Interviewer: The target is a TF-B3 domain-containing protein from Setaria, or possibly one domain of it.

Target sequence: MASSSSGCHGAATAKHRCVLLRFTRDSLRIPDELAAEIAAEEALVVGSHSKVWRVGIGWDGDGALLGRGWRAFAAACGVESGWFLVLRHRSRGLLTLKAFDDDRCLTELGAQTTAPAVEATTNYKGASRKPQFINVFPTKSMGKMLIPARFAQHYIPKDHLNNRMVIISGPLGKVCPIELEMNQSSMFFAGGWSQFMAFHGITEADALLLRYEGNMAFTIKVLG

Starting binder, an 89-residue minibinder: NYFRNLLKHIINQVNAYKEEYGGVDDDDDDDDDDDDDDDDTKSKSKKRMKKFLLSALKMMKKFLKASGSKESKQLIKQVESLEKQAKKV

Modelled complex:
């Protein structure tokens, strides 16, 4: 396995690959490259309340997967079949993940559980996360990007919509003003969006992670 | 007035930034490889938001300079004042 960079780019920057996956069965299909990078029989997956779960890495005729223990992890952490997951390999097989529900909105792991008996650690990392959603483009996007309805309803202030403007930062750090378009109950990034995609080299083949920073500002990351 | 509305939006963001982070220390590490994964501490969030705001103000100044009007020159001075305010936080 020689997928690591020949230079110091990945090693010097501690480059951490974020992978978009879809959970559809009792196991989680992962890229062969991720499994090879971990190079172990088990991954360490961070779940709700920062608990670490050992999950077996397996291989079948179709490639690598998280198998043994994955179903128990998903059940305990409230991750449902059909959801999108963004996994990040930190080091030495440690995986952190974000779960995005059927509405493509970031969901806190274990939000339904009431099992934290110890309140000594009141500042969980996940508890301070900003609102986020995933965008996967349809076959034809027409130069606009739909904001998930539940996301817009919960997090985008209605009283700020008379300006219909957001400011968005992309992967290259450029900030662009984008016009919001309202169409019945749907909200889109519209005016300026095509130029934003062009500036950042984003195509409709890419999946995006969008974080709402508050005050009509977003940051966008391209998922691999 | 497109530029005036955009500037009003940025002013609101600078004010929110000052309110949220005015008492937050800057003694975080200067690690460039933050991959911006949900860091979590207020110190890291402050650095990310400061970088975002300064980039937005730079963008605004660039648009106004390209316009070249008298009105734009007045707005450039306001943008430069906002830059100073954001840097002080």
């Amino acid at each position: 396995m020689a997928s690591s960079s020949s230079g110091c780019h990945g090693a010097a920057t501690a480059k951490h690959r974020c992978v978009l996956l879809r959970f559809t069965r009792d196991s989680l299909r992962i890229p062969d490259e991720l499994a090879a990078e971990i190079a172990a029989e088990e991954a360490l997956v961070v779940g709700s309340h920062s608990k670490v779960w050992r999950v077996g890495i397996g291989w079948d005729g179709d490639g690598a997967l998280l198998g043994r223990g994955w179903r128990a992890f998903a059940a305990a952490c409230g991750v449902e079949s059909g959801w999108f997951l963004v996994l990040r390999h930190r080091s030495r097989g440690l995986l952190t993940l974000k779960a995005f529900d059927d509405d493509r909105c970031l969901t806190e792991l274990g939000a339904q559980t009431t099992a934290p008996a110890v309140e000594a650690t009141t500042n969980y990392k996940g508890a301070s996360r900003k609102p986020q959603f995933i965008n996967v483009f349809p076959t034809k996007s027409m130069g606009k990007m739909l904001i998930p309805a539940r996301f817009a309803q919960h997090y985008i202030p209605k009283d700020h919509l008379n300006n219909r403007m957001v400011i968005i930062s992309g992967p290259l750090g450029k900030v662009c003003p984008i016009e919001l378009e309202m169409n019945q109950s749907s909200m889109f990034f519209a005016g300026g969006w095509s130029q934003f995609m062009a500036f950042h080299g984003i195509t409709e083949a890419d999946a995006l992670l969008l974080r709402y920073e508050g005050n009509m500002a977003f940051t966008i990351k391209v998922l691999g | 007035n497109y530029f005036r509305n955009l500037l009003k939006h940025i002013i609101n963001q600078v004010n929110a930034y000052k309110e949220e982070y005015g008492g937050v220390d800057d003694d975080d590490d200067d690690d460039d490889d933050d991959d911006d994964d949900d860091d979590d501490t207020k110190s890291k969030s402050k650095k990310r938001m400061k970088k975002f705001l300064l980039s937005a103000l730079k963008m605004m100044k660039k648009f106004l300079k390209a316009s070249g009007s008298k009105e734009s020159k007045q707005l450039i001075k306001q943008v430069e004042s906002l830059e100073k305010q954001a840097k002080k936080v």

How does the binder sit?

Designer: Every structure and binding outcome here is computed, not measured. The binder's first helix lays Tyr2, Leu6 and His9 against the target's Met165, Pro177 and Ile167. Its second helix sets Phe52, Met59 and Phe63 along the target strands bearing Ile167, Val175 and Pro177. Between the helices, an aspartate-rich loop meets the target's Arg88, Arg90, Lys98 and Lys221.

Interviewer: The first step is K8Q with V14A. Is it correct that this outperforms the starting design?

Designer: Correct, it is predicted to bind better and becomes the working design. Neither position holds a steady target contact before or after, so any effect is presumably indirect. Elsewhere, binder Asn5 meets the target's Asn163, and binder Asp40 pairs with its Arg90.

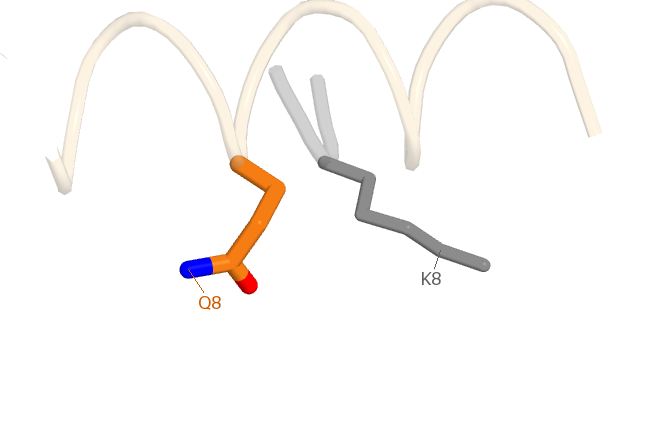
K8Q, with no target residue near enough to draw; close-ups show old side chains in gray, new ones in orange and target residues in blue. Each close-up shows one of several predicted models, with close polar atoms joined by dashes; the text follows the consensus of the predictions, so the two can differ.

Interviewer: True or false: D35I with M59E would boost affinity.

Designer: False; predicted affinity falls sharply. Loop position 35 gives up only faint contacts. Met59, however, lay on the target's Val175, Cys176 and Pro177, whereas glutamate reaches only Lys174, and the binder shifts. A charge probably suits that nonpolar patch poorly.

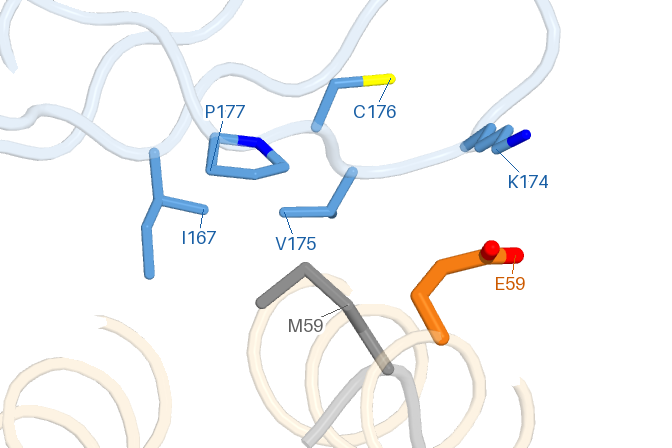
M59E with the target's Ile167, Lys174, Val175, Cys176 and Pro177.

Interviewer: Does H9V with D39E improve binding, or is it a liability?

Designer: It improves predicted binding, and both changes stay. His9 hydrogen-bonded to the target's Asn163 and touched Met216; valine nestles against Asn163, Met165 and Ile167, a largely greasy spot. In the loop, Glu39 trades the target's Arg129, Gln132 and Arg211 for a salt bridge to Arg90 and a hydrogen bond to Tyr124. The pose also moves, so neither change can claim the gain alone.

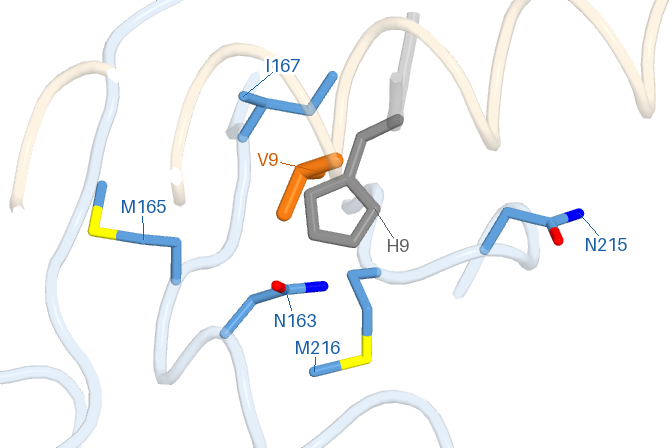
H9V with the target's Asn163, Met165, Ile167, Asn215 and Met216.

Interviewer: Do Q13V and D37P disrupt association?

Designer: No, modelled association is promoted, and both join the working design. Position 13 surrenders hydrogen bonds to the target's backbone at Gly214 and Asn215, leaving valine just brushing Ile167, Asn215 and Ala217. Pro37 rests against the target's Arg211, which aspartate only grazed. Proline may steady the flexible loop, though the two effects can't be separated.

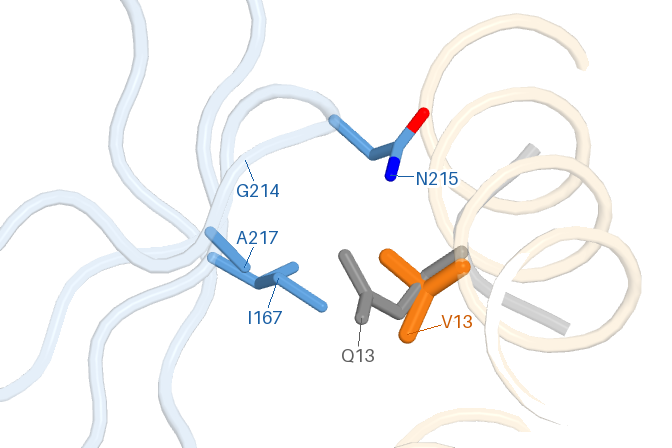
Q13V with the target's Ile167, Gly214, Asn215 and Ala217.

Interviewer: Suppose D34E and E39R were introduced. What would happen?

Designer: Probably little change in predicted binding, so neither is kept. The longer Glu34 forms salt bridges with the target's Arg88 and Arg90, while Arg39 replaces a bridge to Arg90 with like charges side by side. Gain and loss may cancel.

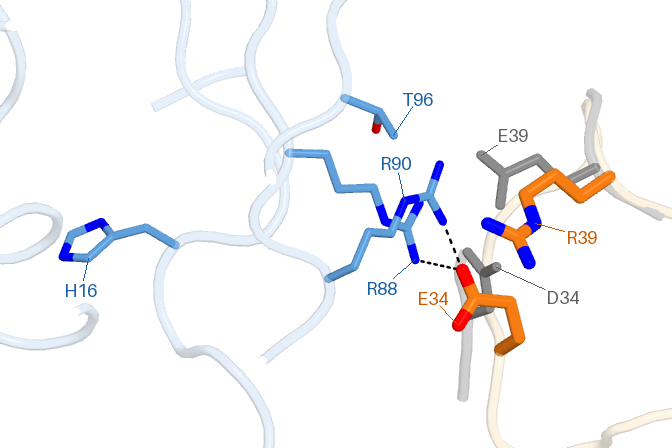
E39R and D34E with the target's His16, Arg88, Arg90 and Thr96.

Interviewer: Does a variant with A16S and R48E bind less or more avidly than the working design?

Designer: Far less avidly, by prediction. Ser16, on the first helix, gains a hydrogen bond to the target's Asn215. On the second, Arg48 paired with the target's Glu213 despite the nearby Arg211, and glutamate holds neither. Losing that salt bridge plausibly outweighs any relief from repulsion.

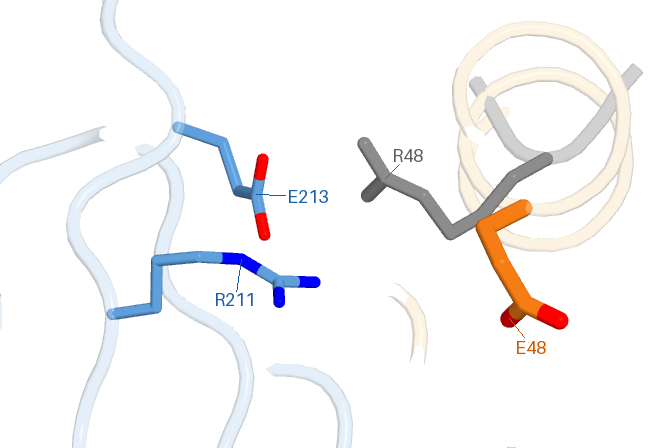
R48E with the target's Arg211 and Glu213.

Interviewer: Is it correct that D35L with S55I outperforms the working design?

Designer: Incorrect; computed performance is on par, and the working design stands. Leu35 skims the target much as aspartate did, and Ile55, on the second helix, leans on the target's Val175 just as serine did. The added nonpolar bulk finds no new firm contact.

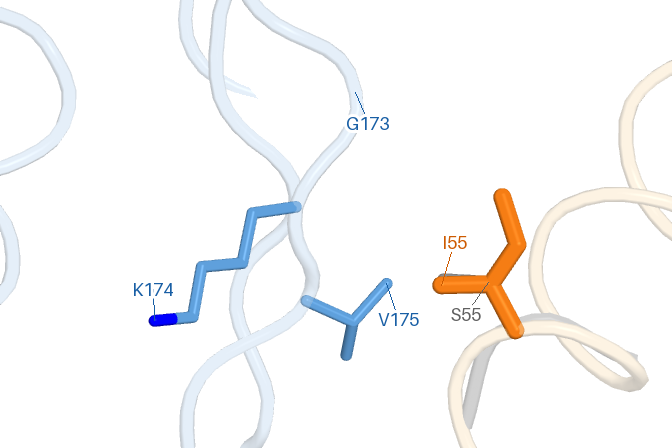
S55I with the target's Gly173, Lys174 and Val175.

Interviewer: True or false: M49W with A56I would raise affinity.

Designer: False; expected affinity drops a long way. Trp49 keeps methionine's contact with the target's Glu213, and Ile56 adds Ile167 to alanine's contact with Val175. But binder Leu6 and Val9 come off the target's Met165. Perhaps a bulkier second helix displaces the first.

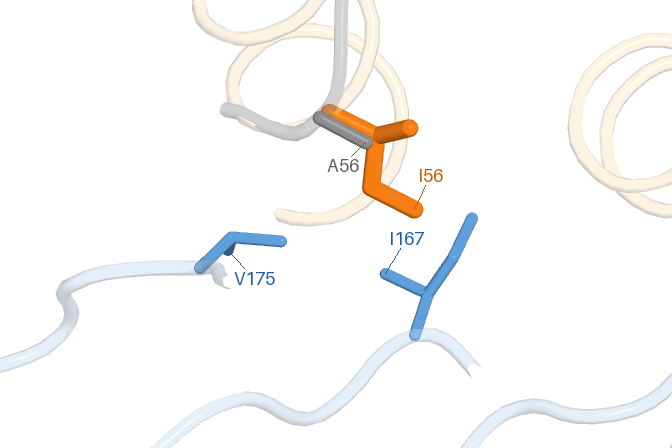
A56I with the target's Ile167 and Val175.

Interviewer: Is A16Q with D38Q a help or a liability?

Designer: A predicted liability. Gln16 adds hydrogen bonds to the target's Asn215 and the backbone of Glu213. Asp38, though, bridged the target's Lys98 and Arg211, hydrogen-bonded to Gln132 and lay against Arg129; glutamine retains only a trace of the last. That basic site likely needs a negative charge.

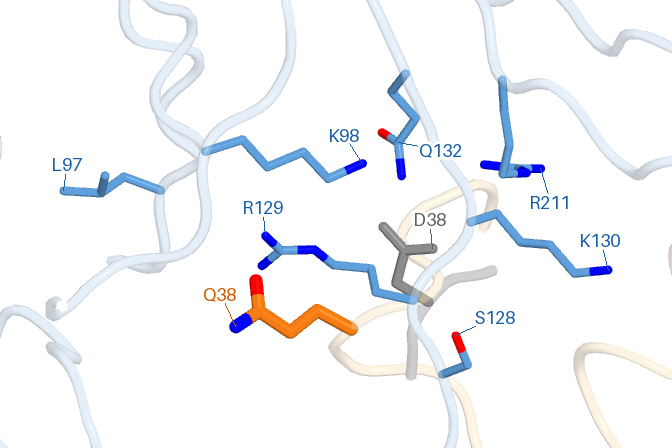
D38Q with the target's Leu97, Lys98, Ser128, Arg129, Lys130, Gln132 and Arg211.

Interviewer: Would Y2N with D36Q disrupt association?

Designer: Yes, modelled association weakens. Tyr2's ring covered the target's Met165, Pro177 and Glu179, and the small asparagine holds none of them. Gln36 exchanges the target's Arg88 and a salt bridge to Lys98 for contact with Arg211. Either loss could be responsible.

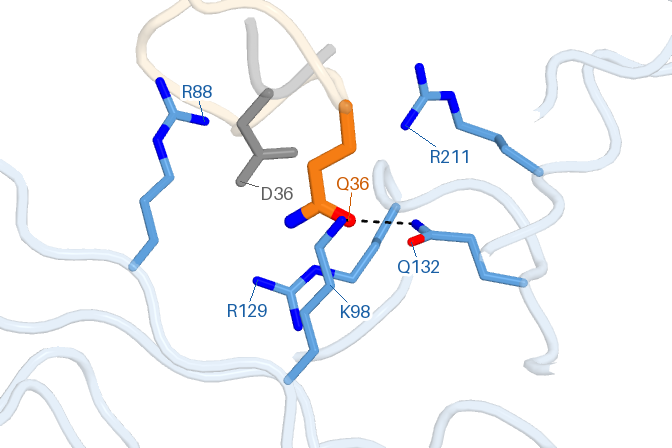
D36Q with the target's Arg88, Lys98, Arg129, Gln132 and Arg211.

Interviewer: Suppose we introduce Y2V and S55W. What happens to binding?

Designer: It is predicted to weaken greatly. No reliable placement emerges, so the new contacts are unknown. Valine removes the Tyr2 ring, and tryptophan may be too large where Ser55 met the target's Val175, although isoleucine appeared to fit.

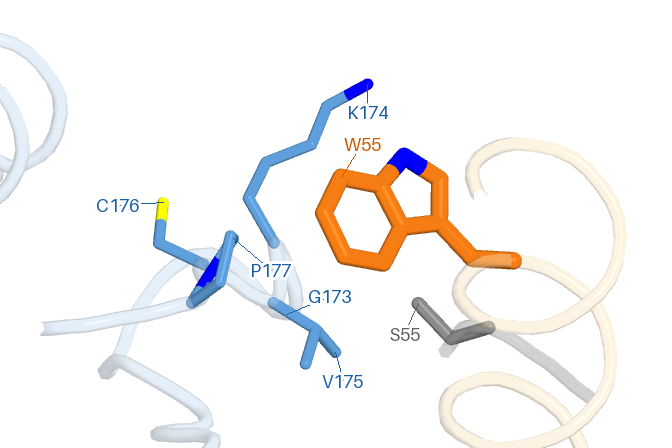
S55W with the target's Gly173, Lys174, Val175, Cys176 and Pro177.

Interviewer: With Q8N and F63L, is binding less or more avid?

Designer: About equally avid in the prediction, so neither carries forward. Both amides at position 8 merely graze the target's Asn163. Leu63 loosens phenylalanine's contact with the target's Pro177, suggesting that this ring is not essential.

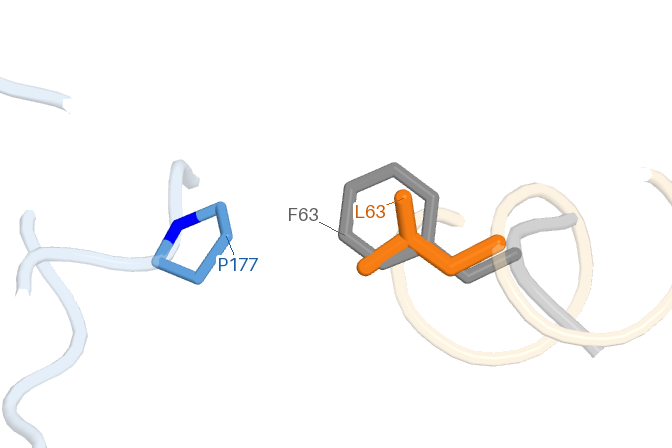
F63L with the target's Pro177.

Interviewer: Is it correct that A16F with S55P beats the working design?

Designer: Incorrect; it is predicted to fall far short. Phe16 presses on the target's Asn215, which alanine hardly reached, but Pro55 loosens the hold on its Val175. The binder shifts and loses several first-helix contacts. Proline lacks the backbone hydrogen a helix needs, so it may distort the second helix.

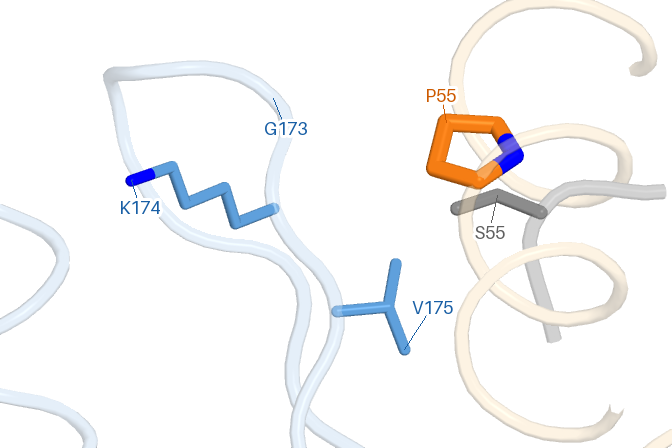
S55P with the target's Gly173, Lys174 and Val175.

Interviewer: True or false: D33S with E39N would boost affinity.

Designer: False; computed affinity stays about level, and the working design is unchanged. Position 33 has no steady contact either way. Asn39 loses the salt bridge to the target's Arg90, but binder Asp36 picks up Arg88 and Arg90. Neighboring acids seem able to cover for this one.

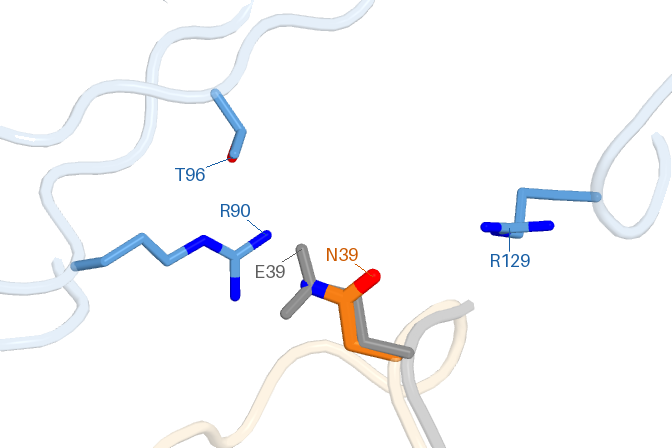
E39N with the target's Arg90, Thr96 and Arg129.

Interviewer: Does F52H with M59L improve binding, or is it a liability?

Designer: It's a severe predicted liability, with no trustworthy pose. Phe52 spanned the target's Ile167, Ser169, Val175, Ala217 and Thr219, and the smaller, more polar histidine probably covers that surface badly. Leucine may also fit the target's Val175 and Pro177 less well than Met59 did.

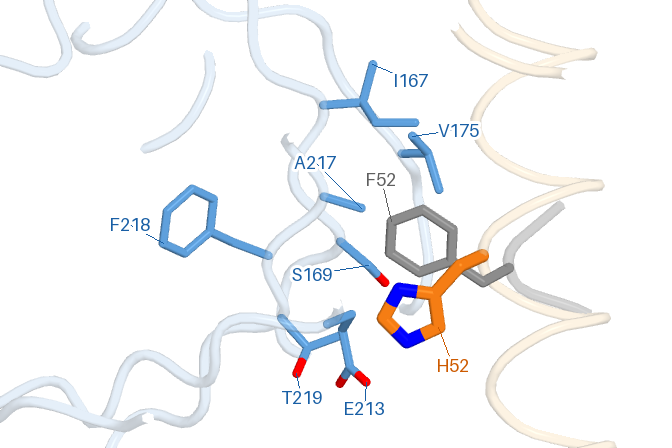
F52H, laid onto the earlier design's pose, with the target's Ile167, Ser169, Val175, Glu213, Ala217, Phe218 and Thr219.

Interviewer: Which design comes out best overall?

Designer: The one carrying K8Q, H9V, Q13V, V14A, D37P and D39E. It is predicted to bind far better than the start, with a confidently modelled interface.

Its sequence: NYFRNLLQVIINVANAYKEEYGGVDDDDDDDDDDDDPDEDTKSKSKKRMKKFLLSALKMMKKFLKASGSKESKQLIKQVESLEKQAKKV

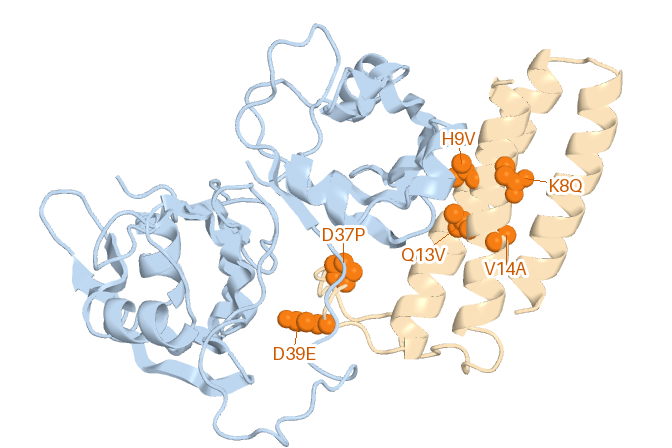
The final complex, with the target in pale blue, the binder in pale orange and side chains that differ from the start as orange spheres.

Interviewer: What does this target want from a binder?

Designer: Every change came paired, so single positions are inferences. The predictions favor nonpolar cover over the target's Met165, Ile167, Val175 and Pro177: binder rings at 2 and 52, leucine at 6, valine at 9 and methionine at 59. They favor acids at binder positions 36 and 38 facing the target's Lys98 and Arg211, with Pro37 between them, and binder Arg48 opposite the target's Glu213. Binder positions 33 to 35, 39 and 63 look more forgiving.

They disfavor a charge at 59, an acid at 48, added bulk at 49 and 56 together, and tryptophan or proline at 55. New contacts from position 16 never make up for what the rest of the interface loses.